# A nanobody against a DUF559 domain

A protein surface that mixes oily and charged side chains asks two things of a partner. Covering nonpolar groups is generally favorable, but any charge buried along with them loses its water and needs compensation. The largely helical site considered here, on a DUF559 domain-containing protein from Alphaproteobacteria, poses this problem to a 119-residue nanobody.

Target: MDAKPRTRARAKALRQDMSLPEVLLWRELRGDRLEGLRFRRQHPFGLYVLDFYCDPVRLAVEVDGAMHYVEDRPERDAARDAFLVQAGIRTLRLPARVVLKDMATALDTILAVVREHSAGCSPLGELSPLRGD

Starting nanobody: ELQLVESGGGLVQAGGSLTVSCAASGFTFEFSPMGWSRQAPGKERELVAAIISSGTTYYADTVKGRFTISRDNAKNTLYLQMNSLKPEDTAMYYCAKLSLMASPEATYWGQGTQVTVSG

In silico complex, binder last:
């Protein structure tokens, strides 16, 4: 009897424990609030669940830290990243402390990566990257 | 709490080289977009170099190929290596924690370090 309700309650509790910085970041991302970027949370992809995923720019944002030591453990990050790269998905991993204590930096980091990934846009106005011959 | 302290400026002859440094504290340095701006007498401040968390670097056309921005995340230090210096590079150089949001007051500047290039 109790396995389903307790399993669901444990999953919800783990999500909330995992998700305090994720809850705070989601408040900034949901509703296309960050420059109209459409993020989805807990997005399933292959064998993985991505914390936040923006399909138009194919960017996964993951919150990482000791408070997130659960099913998406850091020791699997390299294999997960390689799988996502092969699928054309970039991964940005933000430390939980940045999200908790310096949200402006977290959002600026996301925007810099989004703009770098977008064709024809420098994240920094008139500046441009170095180019080889 | 947030501090950006530039150093390494000075007088250098045209064609010479100089490295300026910026010690950063009070924020998560390695994830912050960082940059260098300069302001010559009577001119507007100009962003000349930037680096983002991925390590990608960006430059103004006037300095591209001569200036190199870098950072050492272990030391929370941002650098600008300036080569082939010209008199028009004479300016106060400012370290910046860049804001990419539409909130211009979120960009933080240091006090600056003077670079003077004499012919």
């Amino acid at each position: 009897m109790d396995a389903k309700p307790r399993t669901r309650a444990r999953a919800k509790a783990l999500r909330q424990d995992m998700s305090l910085p994720e809850v705070l970041l989601w408040r900034e991302l949901r509703g296309d609030r960050l420059e109209g970027l459409r993020f989805r949370r807990q997005h399933p992809f292959g064998l993985y669940v991505l914390d936040f995923y923006c399909d138009p720019v194919r960017l996964a944002v993951e919150v990482d830290g000791a408070m997130h030591y659960v099913e998406d453990r850091p020791e699997r990050d390299a294999a997960r990243d390689a799988f996502l790269v092969q699928a054309g998905i970039r991964t940005l991993r933000l430390p939980a402390r940045v999200v908790l204590k310096d949200m402006a930096t977290a959002l600026d980091t996301i925007l810099a990566v989004v703009r770098e990934h977008s064709a024809g846009c420098s994240p920094l106005g008139e500046l441009s990257p170095l180019r080889g011959d | 709490e947030l501090q950006l302290v530039e150093s390494g400026g000075g007088l250098v002859q045209a064609g010479g080289s100089l490295t300026v440094s910026c010690a950063a504290s009070g924020f998560t340095f390695e994830f912050s977009p960082m940059g260098w701006s300069r302001q010559a007498p009577g001119k507007e401040r100009e962003l000349v170099a930037a680096i983002i968390s991925s390590g990608t670097t960006y430059y103004a056309d006037t300095v591209k190929g001569r200036f190199t921005i870098s950072r050492d995340n272990a030391k929370n230090t941002l650098y600008l290596q300036m080569n082939s210096l010209k008199p028009e590079d004479t300016a106060m150089y400012y370290c910046a924690k860049l804001s990419l949001m539409a909130s211009p007051e979120a960009t933080y500047w240091g006090q600056g370090t003077q670079v003077t290039v004499s012919g």

All structures and binding changes are computational predictions, not observations. Numbering runs sequentially along each chain and follows no antibody scheme. Each mutant is made from and compared with the template, the best design so far. Residues belong to the nanobody unless assigned to the target.

## The three binding loops

In silico, I52->L in CDR2 with M101->L in CDR3 should lower affinity for the target. Both changes preserve hydrophobicity while altering shape. Neither the start nor the mutant can be placed reliably on the target, so contacts offer no explanation.

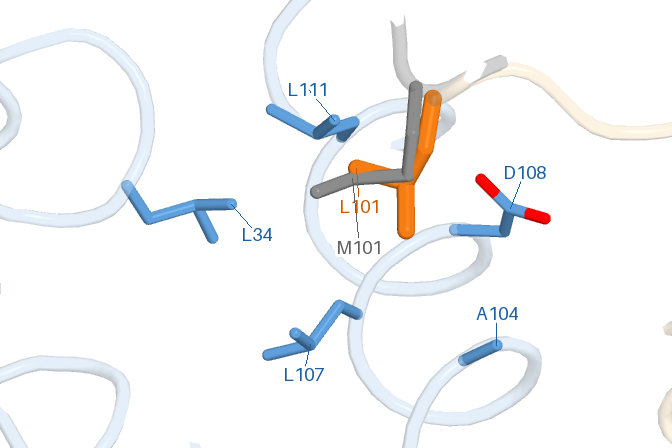
M101->L near target L34, L107 and L111, with the old side chain gray, the new one orange and target residues blue. Throughout, dashed lines are the polar contacts of just the one model drawn; the text counts only contacts that most of the models share.

Scoring T28->I in CDR1 with T56->I in CDR2 suggests poorer binding. Each change removes a hydroxyl, but the binding geometry is too uncertain to assign a cause. The start remains the template.

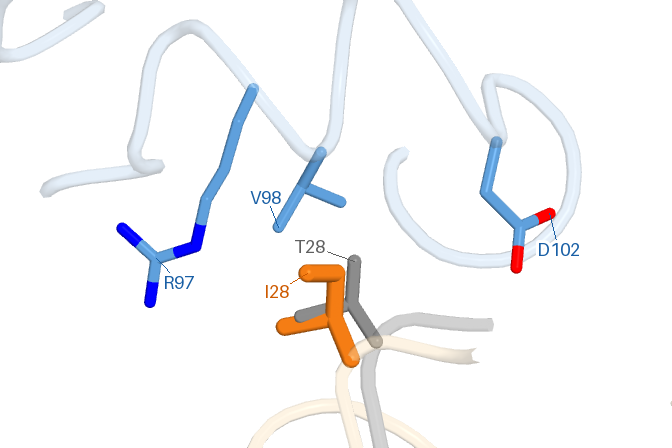
T28->I beside target R97, V98 and D102.

With F31->Y in CDR1 and P104->R in CDR3, the modelled complex seems more tightly bound. A well-defined arrangement emerges: Y31 rests against target P95 and V98 and makes a backbone hydrogen bond with target T109, while R104 only grazes target A104 and D108. Neither change can be credited alone, and both enter the template.

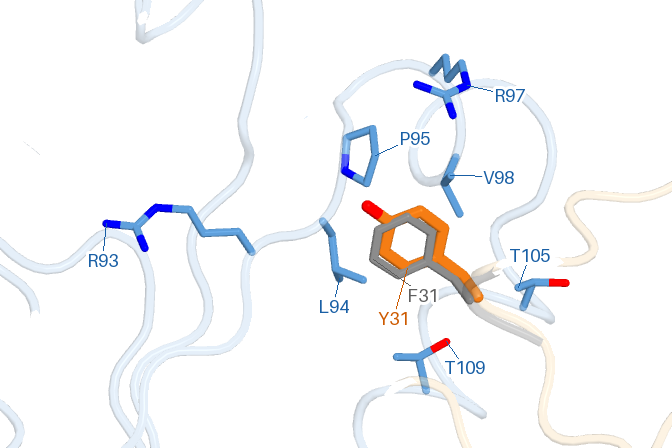
F31->Y among target P95, V98 and T109.

## CDR2 and its neighbors along the target helix

In silico, I52->A should lower affinity sharply. I52 lies against target A112 and E116, and alanine is probably too short to fill that space. The mutant has no dependable placement.

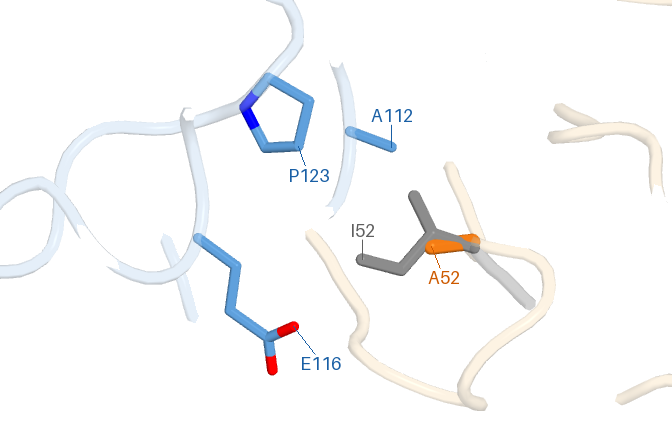
I52->A, laid onto the template's pose, near target A112, E116 and P123.

Scoring L100->R in CDR3 suggests much poorer binding. L100 nestles among target D108, L111, A112 and L124, with backbone hydrogen bonds to target D108 and R115. The mutant's geometry is unresolved, but a long, charged side chain plausibly fits badly where leucine covers nonpolar surface.

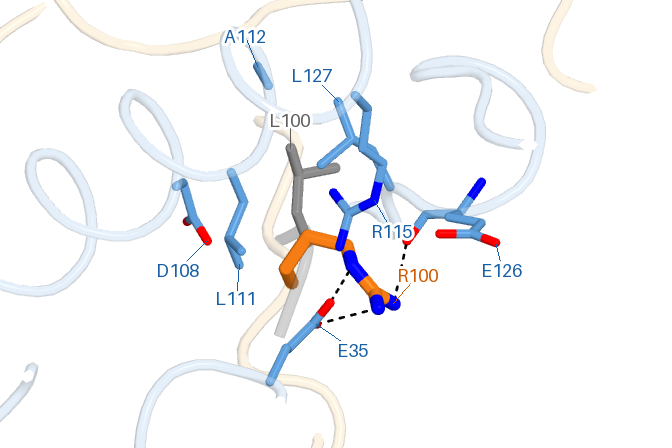
L100->R among target D108, L111, A112 and R115.

With T57->L in CDR2, the predicted complex seems far more loosely bound. T57 has no persistent target contact and the mutant cannot be positioned with confidence, so contacts do not explain the loss.

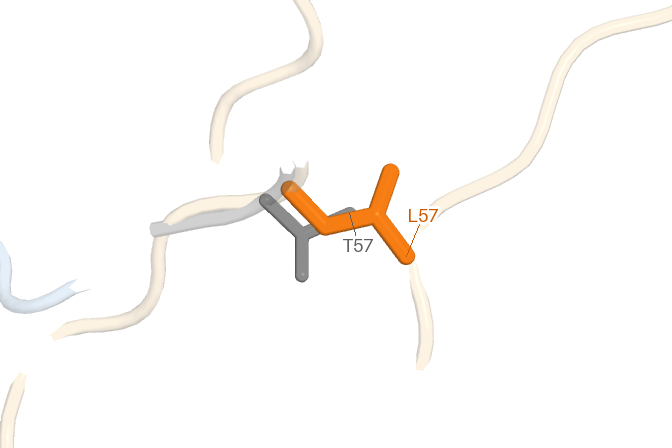
T57->L, with no target residue close enough to draw.

In silico, S54->D in CDR2 should weaken binding. S54 hydrogen-bonds to target E116. Aspartate would replace a donor with a second negative charge, making repulsion a reasonable inference, although the mutant's arrangement is uncertain.

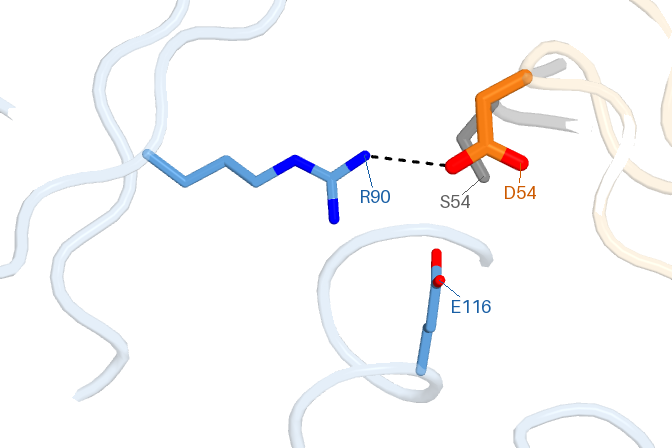
S54->D near target R90 and E116.

Scoring T56->N with Y59->F, both in CDR2, suggests essentially unchanged binding. Like threonine, N56 touches and hydrogen-bonds to target E116. Y59 has no lasting contact, whereas F59 meets target L130 and forms a backbone-to-backbone hydrogen bond with target S128. Y58 also gains a hydrogen bond to target E116. These additions bring no clear advantage, and neither change is kept.

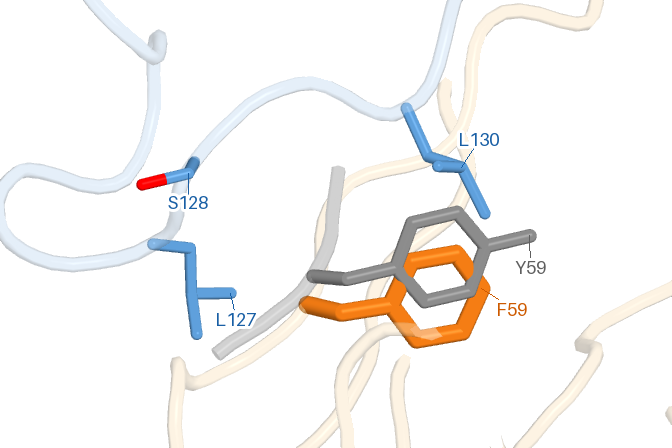
Y59->F beside target L127, S128 and L130.

## The nonpolar contacts of the loops

With Y31->F and I52->L, the modelled complex seems more loosely bound. The template's Y31 sits on target P95 and V98, and its I52 on target A112 and E116. The missing hydroxyl, the shifted branch or both could be responsible, and there is no reliable mutant structure to consult.

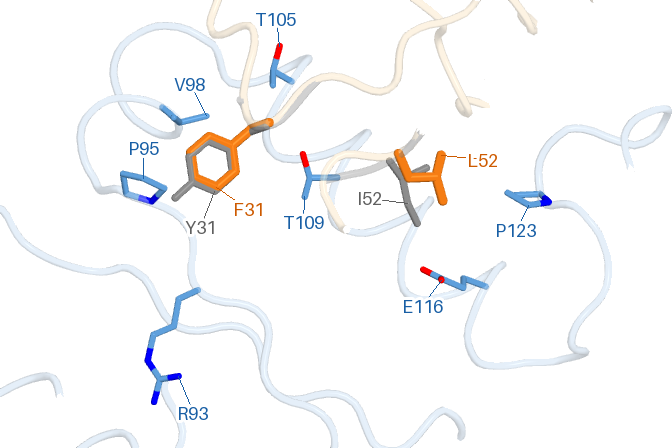
Y31->F and I52->L with target P95, V98, T109 and E116.

In silico, I52->L with M101->L should lower affinity in this template too. M101 lies against target L107 and L111, where its flexible chain may fit better than leucine. The mutant's placement is unclear, however, and the change at 52 could equally be the cause.

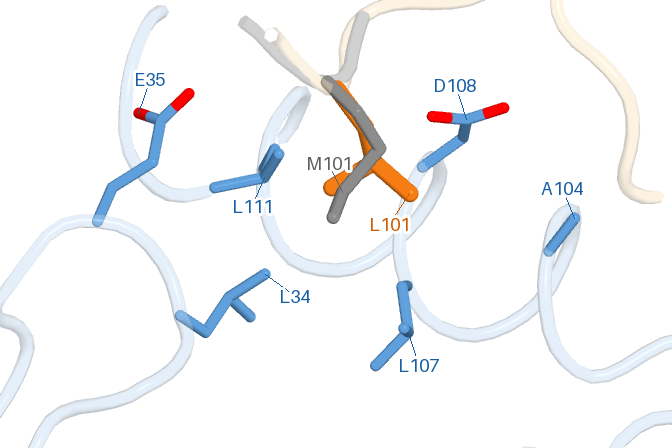
M101->L near target L34, A104, L107 and L111.

Scoring Y31->S suggests much poorer binding. Serine retains a hydroxyl but lacks the ring that covers target P95 and V98. No firm arrangement results, and the likely cost is lost packing and reach.

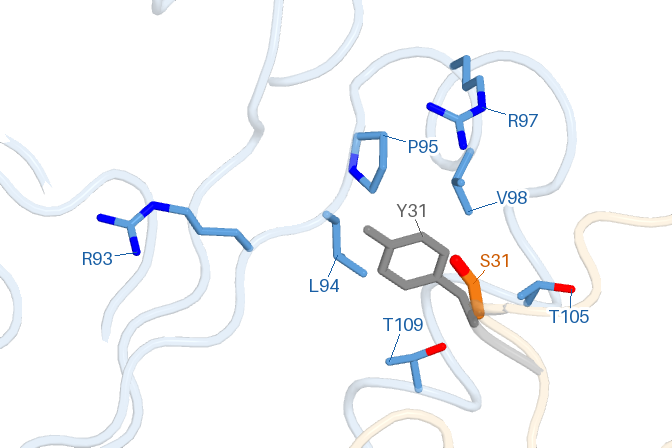
Y31->S, laid onto the template's pose, near target P95, V98 and T109.

## Polar positions in CDR3 and CDR2

With E105->G in CDR3, the predicted complex seems far more tightly bound. Neither residue holds a steady contact with the target, but M101 gains packing against target A104, and R104 forms a salt bridge with target E28. Glycine may let the loop settle differently, or removing the acid may free its arginine neighbor. The change joins the template.

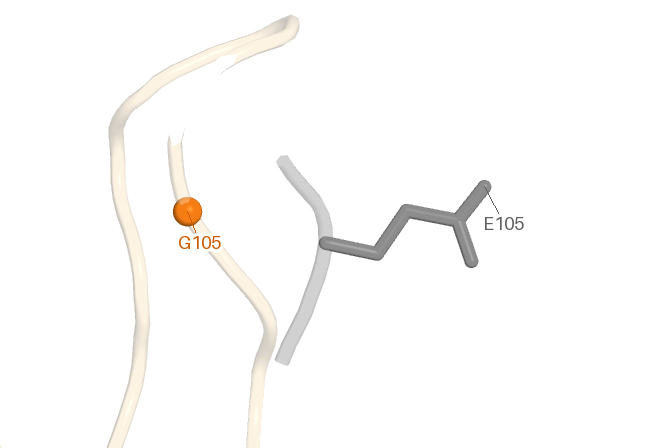
E105->G, with the old nanobody laid onto the new pose and no target residue close enough to draw.

In silico, S54->G should lower affinity greatly. The hydrogen bond to target E116 disappears, as does one between K97 and target T105. The serine hydroxyl appears important, though added loop flexibility may also contribute.

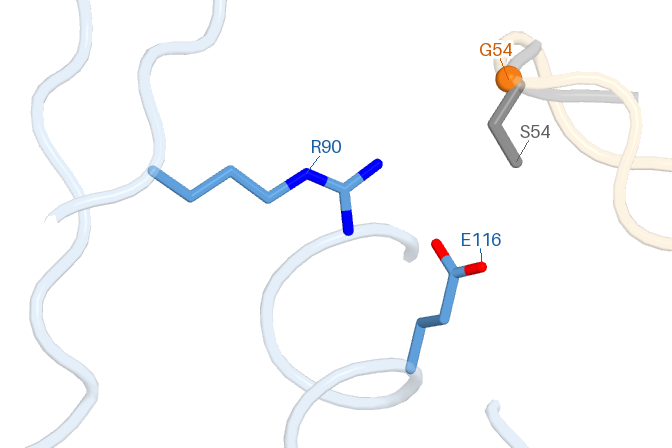
S54->G near target R90 and E116.

## The surface beneath CDR1

Scoring T28->R suggests much poorer binding. T28 touches target V98 and holds target D102 through side-chain and backbone hydrogen bonds. Arginine probably cannot reproduce this compact fit, although where the mutant sits is uncertain.

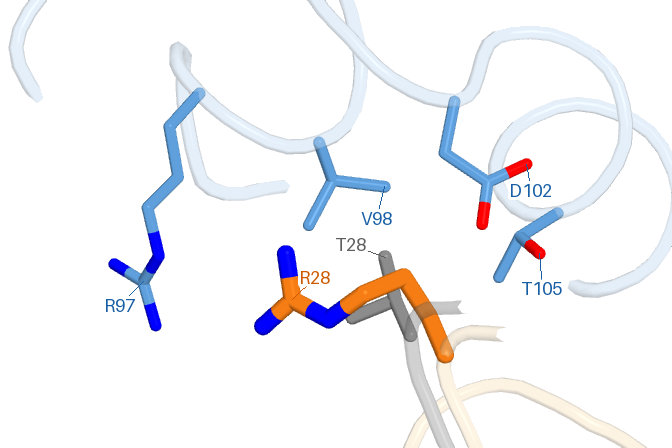
T28->R beside target R97, V98 and D102.

With S32->A, the modelled complex seems more tightly bound. A hydrogen bond to target T105 gives way to faint contact with target T105 and T109. Elsewhere, P33, L47 and L98 gain packing against target A112, S128 and P129, respectively, while A50 loses target L124. The hydroxyl may not repay its desolvation, or its removal may let the surfaces seat better. A32 is carried forward.

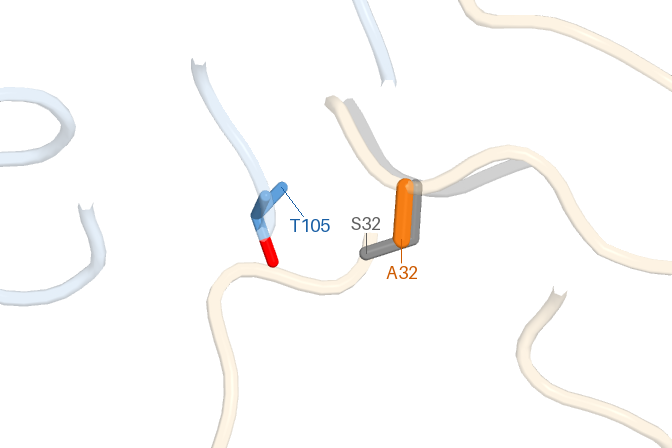
S32->A beside target T105.

In silico, Y31->R should reduce affinity steeply. The mutant has no trustworthy placement, but a flexible cation is presumably a poor substitute for a ring against nonpolar target P95 and V98.

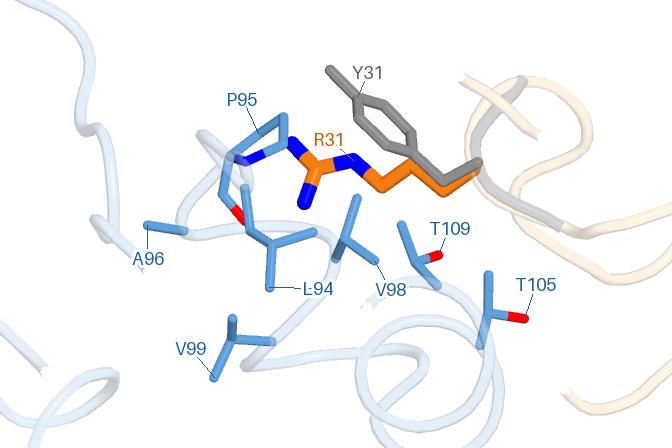
Y31->R, laid onto the template's pose, near target P95, V98 and T109.

## CDR2 at target E116

Scoring S54->D in the present template suggests poorer binding. Aspartate forms a salt bridge with target R90, but trades the hydrogen bond to target E116 for a close approach of like charges. L47, L98 and L100 also lose contact with target S128, P129 and L127, respectively. The new ion pair apparently cannot cover these costs.

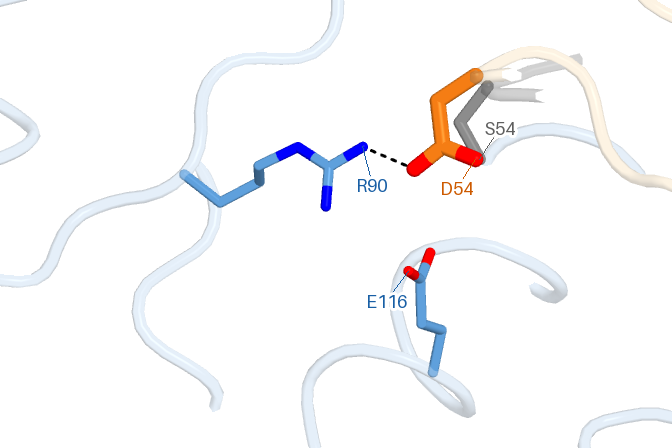
S54->D with target R90 and E116.

With T56->Y, the predicted complex seems more loosely bound. Tyrosine still touches target E116 but lacks threonine's hydrogen bond to it. The nanobody shifts, parting L47, Y58 and L98 from target S128, L127 and P129, respectively. The ring probably carries its hydroxyl too far out, and the template stands.

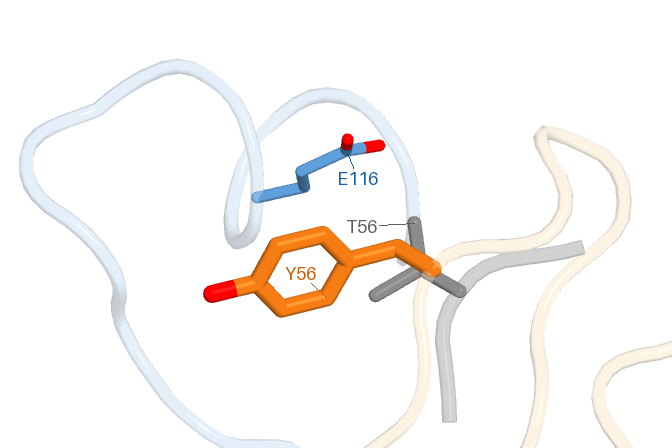
T56->Y beside target E116.

## The interface as a whole

The best design carries F31->Y, S32->A, P104->R and E105->G. It is predicted to bind far better than the start, with a confidently modelled interface.

Final nanobody: ELQLVESGGGLVQAGGSLTVSCAASGFTFEYAPMGWSRQAPGKERELVAAIISSGTTYYADTVKGRFTISRDNAKNTLYLQMNSLKPEDTAMYYCAKLSLMASRGATYWGQGTQVTVSG

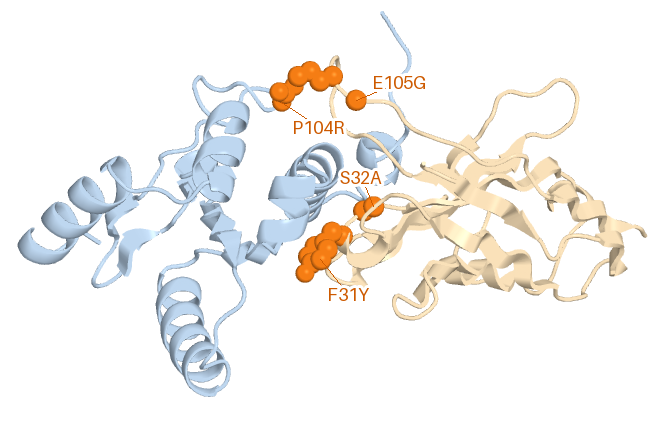
The final complex, with the target pale blue, the nanobody pale orange and side chains that differ from the start as orange spheres.

The predictions favor a nonpolar center: I52, L100 and M101 against the helix bearing target L107, L111 and A112, and tyrosine at 31 over target P95 and V98. L47, Y58, L98, T107 and W109 extend the packing along target residues 123 to 129, though none is varied here.

Around this center, they favor compact hydrogen-bond donors: T28 for target D102, and S54 and T56 for target E116. Asparagine appears tolerated at 56, at least alongside F59. R104 pairs with target E28 once position 105 is glycine, and alanine suits position 32 despite giving up a hydrogen bond.

They argue against shrinking 31 or 52, placing arginine at 28, 31 or 100, using aspartate or glycine at 54, and introducing tyrosine at 56 or leucine at 57. In the models, this target prefers its nonpolar patches well covered and its D102 and E116 met by small, neutral donors.